Interviewer: The target is a LysR family transcriptional regulator from Actinomycetes, possibly a single domain of it: MTEKPLPDVSRLRLLSEVARQGSLAGAARVLGITSSAVSQQISVLEREAGVQLLDRSSRGVGLTGAGEILVEHARAVVRLLEVTRAEMDQLSGELAGRVRIGSIPSLARTVLLPVAEKLEVTVPDVELTVNVVEPVDSIEQLLNGALDIAIVDLYDNVPMAFPDYLVTREVMSEPLVLVTPPDYVVPPRLKLADLKNADWVLTPEAGACGQAVRYACRNEGFEPNIRWSVDDLLLLVESISRGRGISLLPPLSIDSTVAPVGIHAFDKPRIQRRVLTVTRSSDAKRPIVKAVLDEIHNLLGRAAA

The starting design is a 73-residue minibinder: MIILDESKIYLDIAIQYDRDGLDEENEAAARNFLRAAKLANDPNLKRKLEEYAETLSEEDRKIGLRIIEEDIG

This is the structural model for those sequences.
């Protein structure tokens, strides 16, 4: 009688995807296979483990307690294999493979497009993929191995913490500026409190920028009258241009070619956006990740240090 | 081309920070973007920013042209 075989890594990753999606069909779509194939592979894993991993109720698919334990360990195994790959890549020095980036929209547009163009020439065997992803989701995807690099923004008044095994580097900092309809008149020596009676167009409160602006207004003693809550940069600029309200935005988020807007500096209060690159510490050794990070950092300059 | 549009915005806010005597750290941050844009090696960046500055009011044009010379060269 031989001991039970170790779980197959591909089935562990498949189980992790079912857990992330909350359904067999969702996992099947992401993995590019049929729902029946997903179900079959998990049934194999259940037989090998000798326990049920999924709870298949009429309300959908969930994890059993054993399933939750196994998913936690599956993620750890995947991370160890990624460390191993990073160490082999470092020894080979090879600049070939895939680098997966999650980024905030303004950085994808202004930084990652030029970086991708440059990398096609300098390291043509690196395949760059970019997803526009909110910072919190980027960090989660970085931790579970779906991304190699996250580009996130932080605001002075909205705290965000990173686990110790993530490496961060600030690549730029910028003040928020007031964005208005083009004919909007602002007083000299503009203060945020002067705008308490304005109508506002803000990004959603779930996002860091929208939260930062709301916190700043409340700290000045007022609740902004939010007429539009907009997470699309095109609609944001156009709605402001057409008089739906004013906003505070990072300059990098403003595409003035979309529609004319007024852009007004102020420093009372001072509200800063910091942009960071974030990686797993194990990936600091991978030549292809370093090559991409170096281009991002070089494009934005040394001033981030 | 994308860097040019962003450079115009950062030039505008740098001008405003200088003109109005606002926070020097925020002015420096805006000007750091302009210096970084120079490293992208667009041979037309300086000329295109100067053309843009010429569309501004007399005071802003003088400040803008100075900032371009100092940061872009």
């Amino acid at each position: 009688m031989t001991e039970k075989p170790l779980p197959d890594v591909s089935r562990l990753r498949l189980l992790s995807e079912v857990a992330r999606q909350g359904s067999l069909a969702g996992a099947a779509r992401v993995l590019g296979i049929t729902s029946s194939a997903v179900s079959q592979q998990i049934s194999v894993l259940e037989r090998e483990a000798g326990v049920q991993l999924l709870d298949r109720s009429s309300r959908g698919v969930g994890l059993t307690g054993a399933g939750e334990i196994l998913v936690e360990h599956a993620r750890a195994v995947v991370r160890l294999l990624e460390v191993t790959r990073a160490e082999m890549d470092q020894l080979s020095g090879e600049l070939a493979g895939r680098v997966r980036i999650g980024s905030i929209p303004s950085l994808a547009r202004t930084v990652l497009l030029p970086v991708a163009e440059k990398l096609e020439v300098t390291v043509p065997d690196v395949e760059l993929t970019v997803n526009v992803v909110e910072p919190v989701d980027s960090i989660e995807q970085l931790l579970n191995g779906a991304l190699d690099i996250a580009i996130v923004d932080l605001y002075d008044n909205v705290p965000m913490a990173f686990p110790d095994y993530l490496v961060t580097r600030e690549v730029m900092s910028e003040p928020l500026v007031l964005v208005t309809p083009p004919d909007y008149v602002v007083p000299p020596r503009l203060k945020l409190a002067d705008l308490k009676n304005a109508d506002w167009v803000l990004t959603p409160e779930a996002g860091a920028c929208g939260q930062a602006v709301r916190y700043a207004c409340r700290n000045e003693g007022f609740e902004p009258n939010i007429r539009w809550s907009v997470d699309d940069l095109l609609l944001l600029v156009e709605s402001i241009s057409r008089g739906r309200g004013i906003s505070l935005l990072p300059p990098l988020s403003i595409d003035s070619t979309v529609a004319p807007v007024g852009i007004h500096a102020f420093d009372k209060p001072r509200i800063q956006r910091r942009v960071l690159t974030v990686t797993r510490s194990s990936d600091a050794k991978r030549p292809i990740v370093k090559a991409v990070l170096d281009e991002i950092h070089n494009l934005l300059g040394r001033a981030a240090a | 081309m994308i860097i040019l549009d962003e450079s115009k915005i950062y030039l505008d806010i740098a001008i405003q920070y200088d003109r109005d005597g606002l926070d020097e750290e925020n002015e420096a941050a805006a000007r750091n973007f302009l210096r970084a844009a120079k490293l992208a090696n667009d041979p037309n960046l300086k000329r295109k920013l100067e053309e843009y500055a010429e569309t501004l009011s007399e005071e802003d044009r003088k400040i803008g042209l100075r900032i371009i010379e100092e940061d872009i060269g």

Where do they meet?

Designer: The binder's first helix lays I9, Y10, I13 and Y17 across a largely nonpolar target patch that includes P175, V177, P251, L252 and I263. The following loop passes target D267 and R270, and the second helix runs toward target L300. These structures and binding effects are model predictions, so experiments might disagree. Each design is compared with the template, the best one so far.

Interviewer: Any predicted binding penalty from I9→S in the binder?

Designer: Yes, a large one. I9, on the first helix, nestles against target P251, I254 and I263, while serine only grazes I263. A small polar side chain probably leaves that greasy surface poorly covered. Isoleucine stays.

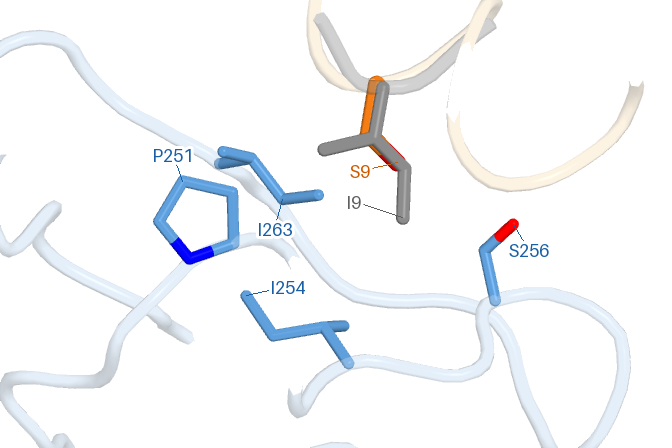
Binder I9→S near target P251, I254 and I263, with the old side chain gray, the new one orange and target residues blue. Here and below, any dashes link polar atoms that lie close in one sampled model; the text follows the consensus of the predictions, so the two can differ.

Interviewer: Do Q16→H and N26→W together impair modelled binding?

Designer: Yes, severely, and neither is kept. Binder Q16, on the first helix, hydrogen-bonds to the backbone of target I263 and A265, and binder N26, on the second, rests against target P175. The variant cannot be placed reliably. Histidine may miss those bonds, or tryptophan may be too bulky, but their effects can't be separated.

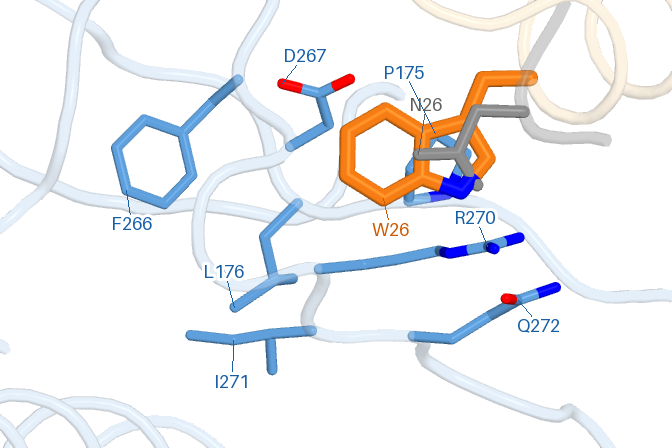
Binder N26→W beside target P175, R270 and Q272.

Interviewer: Is predicted binding gained or reduced with Y10→M and E25→Y?

Designer: Greatly reduced, so the template stands. On the binder's first helix, Y10 lies against target P251 and L252, hydrogen-bonding to E174 and the L252 backbone. On the second, E25 forms a salt bridge with target R270. The pair removes a ring and hydroxyl at one site and a charge at the other. Either could matter, and there is no dependable model of the new contacts.

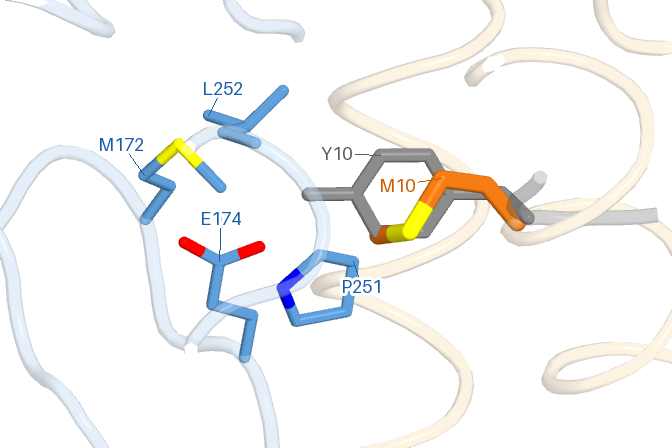
Binder Y10→M among target M172, E174, P251 and L252.

Interviewer: Any computed penalty from L22→F?

Designer: Yes, a penalty. In the binder's connecting loop, L22 touches target A265 and D267. Phenylalanine also reaches target R189 and F266, but binder Y10 loses its backbone bond to target L252, and binder D23 and N26 lose packing. The larger ring seems to gain contacts at the expense of others, so leucine remains.

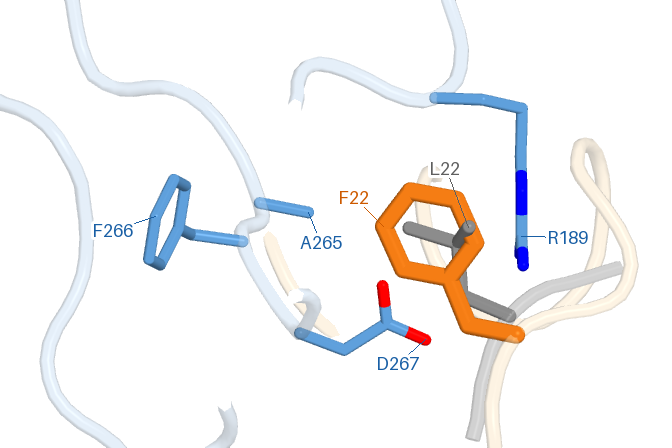
Binder L22→F with target R189, A265, F266 and D267.

Interviewer: Does L22→M with E25→D impair predicted binding?

Designer: Yes, heavily, and both are dropped. No trustworthy bound arrangement emerges. Aspartate keeps binder E25's charge but may fall short of target R270, while flexible methionine may sit less snugly than leucine against target A265 and D267.

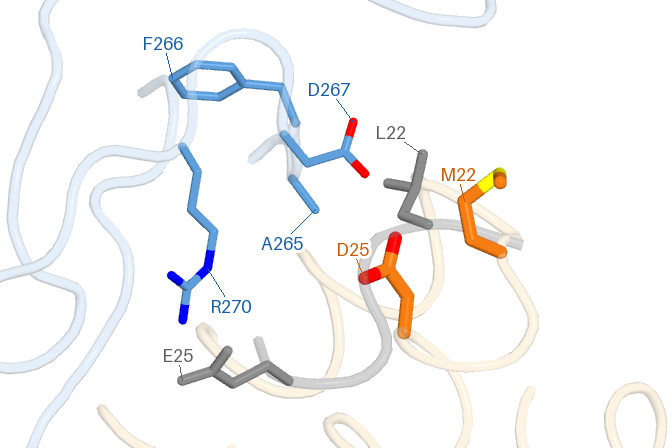
Binder L22→M and E25→D, overlaid on the template's pose, near target A265, D267 and R270.

Interviewer: Is modelled binding gained or reduced with I2→L?

Designer: Sharply reduced, so I2 stays. This residue in the binder's opening loop leans on target T110, and with leucine the binder's placement becomes uncertain. That contact doesn't explain why merely moving a branch costs so much.

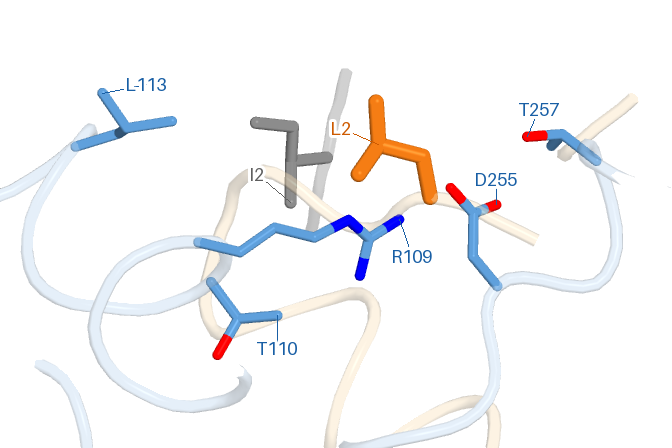
Binder I2→L, overlaid on the template's pose, near target R109, T110 and L113.

Interviewer: Any expected binding penalty from I3→S and Y10→D?

Designer: Yes, and the template is unchanged. Binder I3, in the opening loop, only brushes target T110, P114 and L299, and serine makes no lasting contact. Aspartate at binder position 10 loses tyrosine's hydrogen bonds and scarcely reaches target P251. A new bond from binder D5 to target S256 doesn't compensate. The missing ring is the likelier cause, though it isn't isolated.

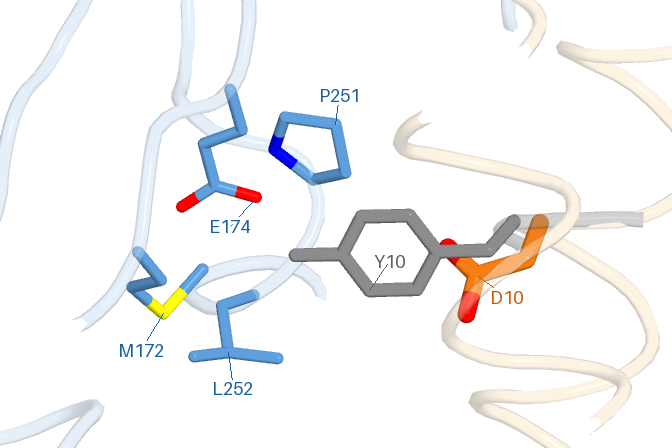
Binder Y10→D among target M172, E174, P251 and L252.

Interviewer: Does L39→R impair predicted binding?

Designer: No, it improves it greatly. L39, on the binder's second helix, only skims target N298, G301 and R302. Arginine hydrogen-bonds to the backbone of target N298 and L300, where a helix ends. Helix ends of this kind expose carbonyl oxygens, which plausibly suit a long, positively charged donor. This design becomes the template.

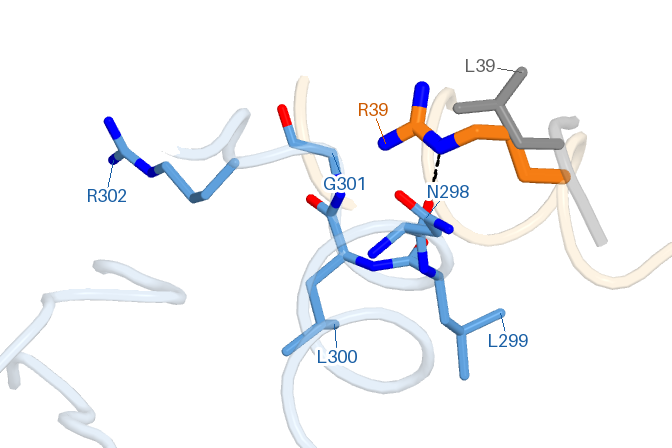
Binder L39→R alongside target N298, L299, L300, G301 and R302.

Interviewer: Is computed binding gained or reduced with I13→V?

Designer: Neither; it's about the same. I13, on the binder's first helix, meets target V177, P251 and I263, whereas the shorter valine retains only V177. Elsewhere, binder L22 and R39 gain packing, though R39 loses its bond to target N298. These shifts may roughly balance. The template keeps isoleucine.

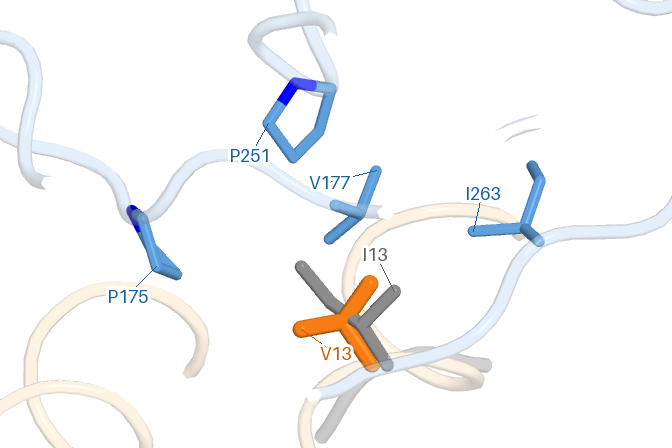
Binder I13→V facing target V177, P251 and I263.

Interviewer: Any predicted penalty from G21→K and D23→L?

Designer: Yes, so neither loop mutation is kept. Binder position 21 hardly meets target R189 either way. Leucine at binder position 23 preserves the packing and the backbone bond to target D267, but forfeits the salt bridge with target R270. That lost charge pairing could be responsible, as could losing glycine's flexibility.

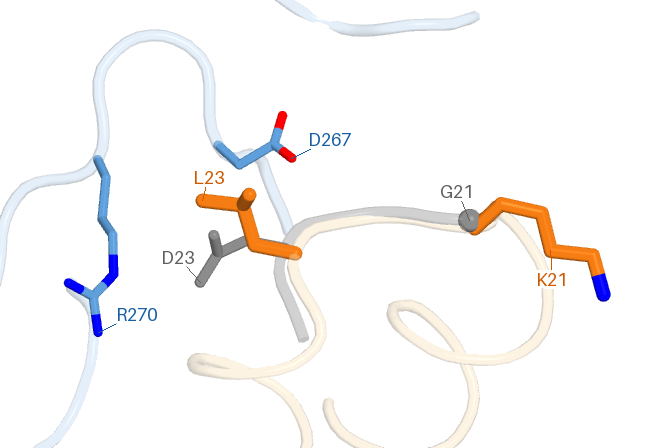
Binder G21→K and D23→L with target D267 and R270.

Interviewer: Do E6→T and D18→K impair modelled binding?

Designer: No, they improve it, and both join the template. They sit on the binder's first helix. Threonine gives up E6's salt bridge with target R109 and only lightly touches target R109, T110 and L252. Binder position 18 has no consistent contact before or after. The contacts don't explain the gain, and neither mutation can take sole credit.

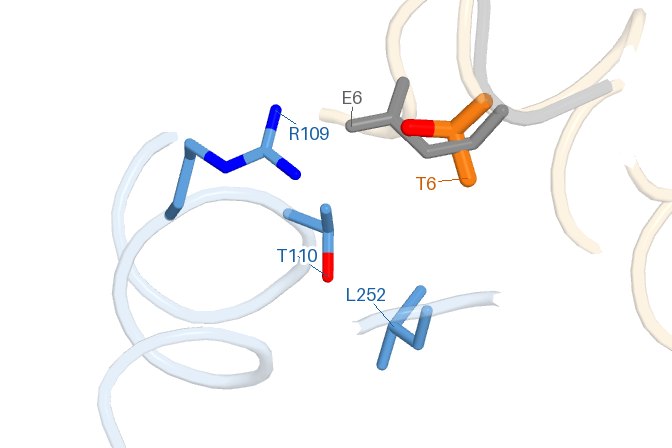
Binder E6→T near target R109, T110 and L252.

Interviewer: Is predicted binding gained or reduced with I2→V and Y10→F?

Designer: Neither; it's essentially unchanged, and the template stays. Valine settles against target R109 and T110, where binder I2 now makes only glancing contact. Phenylalanine lacks tyrosine's hydrogen bonds but covers target E174, P251 and L252. Alongside the methionine and aspartate designs, this suggests the ring matters more than the hydroxyl, although valine could be masking a loss.

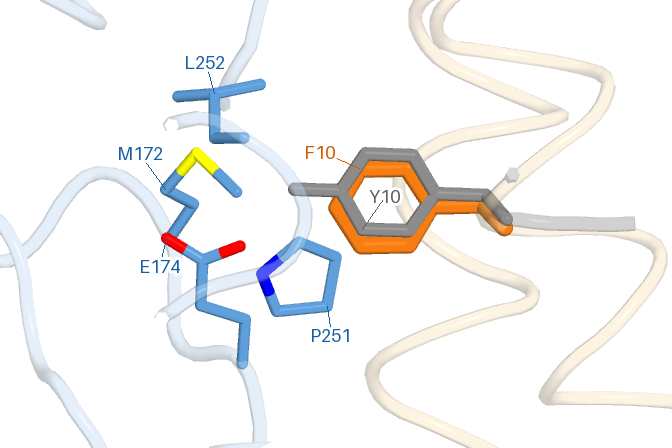
Binder Y10→F among target M172, E174, P251 and L252.

Interviewer: Any computed binding penalty from L22→I?

Designer: Yes, a penalty, so leucine stays. Isoleucine still meets target D267 but loses A265, and neighboring binder D23 loses its backbone bond to target D267. Branching close to the backbone may disturb the loop. Given the phenylalanine and methionine designs too, this position appears to need leucine's shape as well as its hydrophobicity.

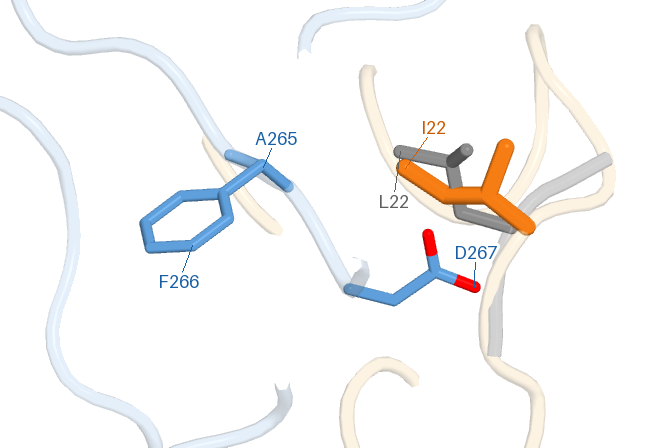
Binder L22→I with target A265, F266 and D267.

Interviewer: Do I3→P and S7→V impair predicted binding?

Designer: No, they improve it, and both are carried forward. Proline rests on target T110, where the template's I3 has no stable contact. Binder position 7, on the first helix, has none with either residue. Elsewhere, the binder's M1 backbone bonds to target E117, binder T6 bonds to target R109, and binder A40 meets target L299. Proline may stiffen the opening loop usefully, but valine could contribute too.

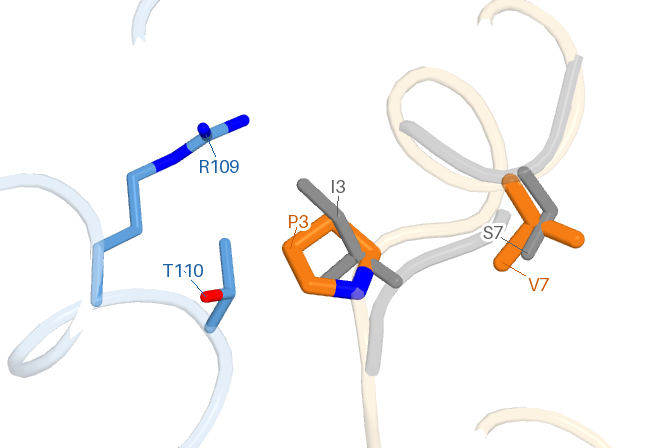
Binder I3→P and S7→V with target R109 and T110.

Interviewer: Is modelled binding gained or reduced with D5→E and N26→Q?

Designer: Much reduced, and both are discarded. Either acid at binder position 5, on the first helix, touches target T257. Binder N26 now hydrogen-bonds to target Q272 as well as touching P175, and glutamine maintains neither contact. The binder shifts, losing the contacts just gained by its M1, P3 and T6 and bringing its E25 near the similarly charged target D267. Glutamine's extra length may be the trouble, though the pair leaves that open.

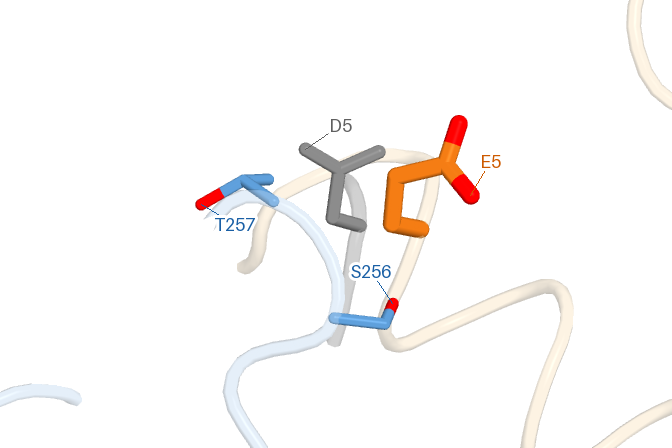
Binder D5→E beside target S256 and T257.

Interviewer: Which design comes out best overall?

Designer: The one carrying I3→P, E6→T, S7→V, D18→K and L39→R. It is predicted to bind far better than the start, with a confidently modelled interface. Its sequence is: MIPLDTVKIYLDIAIQYKRDGLDEENEAAARNFLRAAKRANDPNLKRKLEEYAETLSEEDRKIGLRIIEEDIG

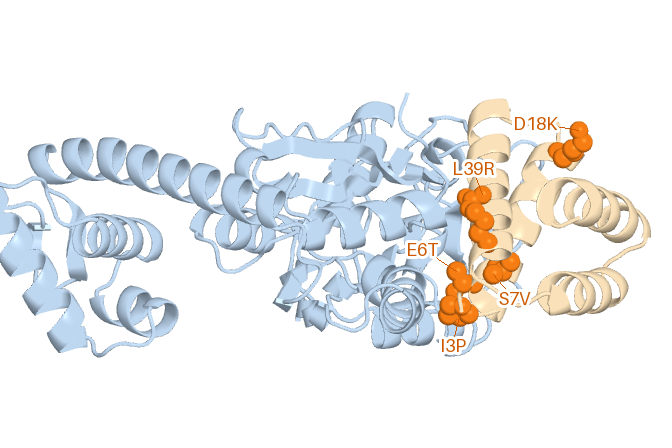
The whole final complex, with the target pale blue, the binder pale orange and side chains that differ from the start as orange spheres.

Interviewer: What does this target want from a binder?

Designer: The predictions favor nonpolar cover around target P251: isoleucine at binder position 9, probably an aromatic ring at 10, and isoleucine or valine at 13. The clearest gain is arginine at binder position 39, bonding to the target backbone from N298 to L300. Binder P3 with V7, and T6 with K18, are favored as pairs.

In the binder's connecting loop, the predictions prefer leucine at 22. On the weaker evidence of paired mutations, they also favor binder D23 and E25 facing target R270, Q16 bonding to the target backbone, and compact N26 beside target P175. They argue against a small polar residue at binder position 9, leucine at 2, extra bulk at 26, and reshaping the side chain at 22.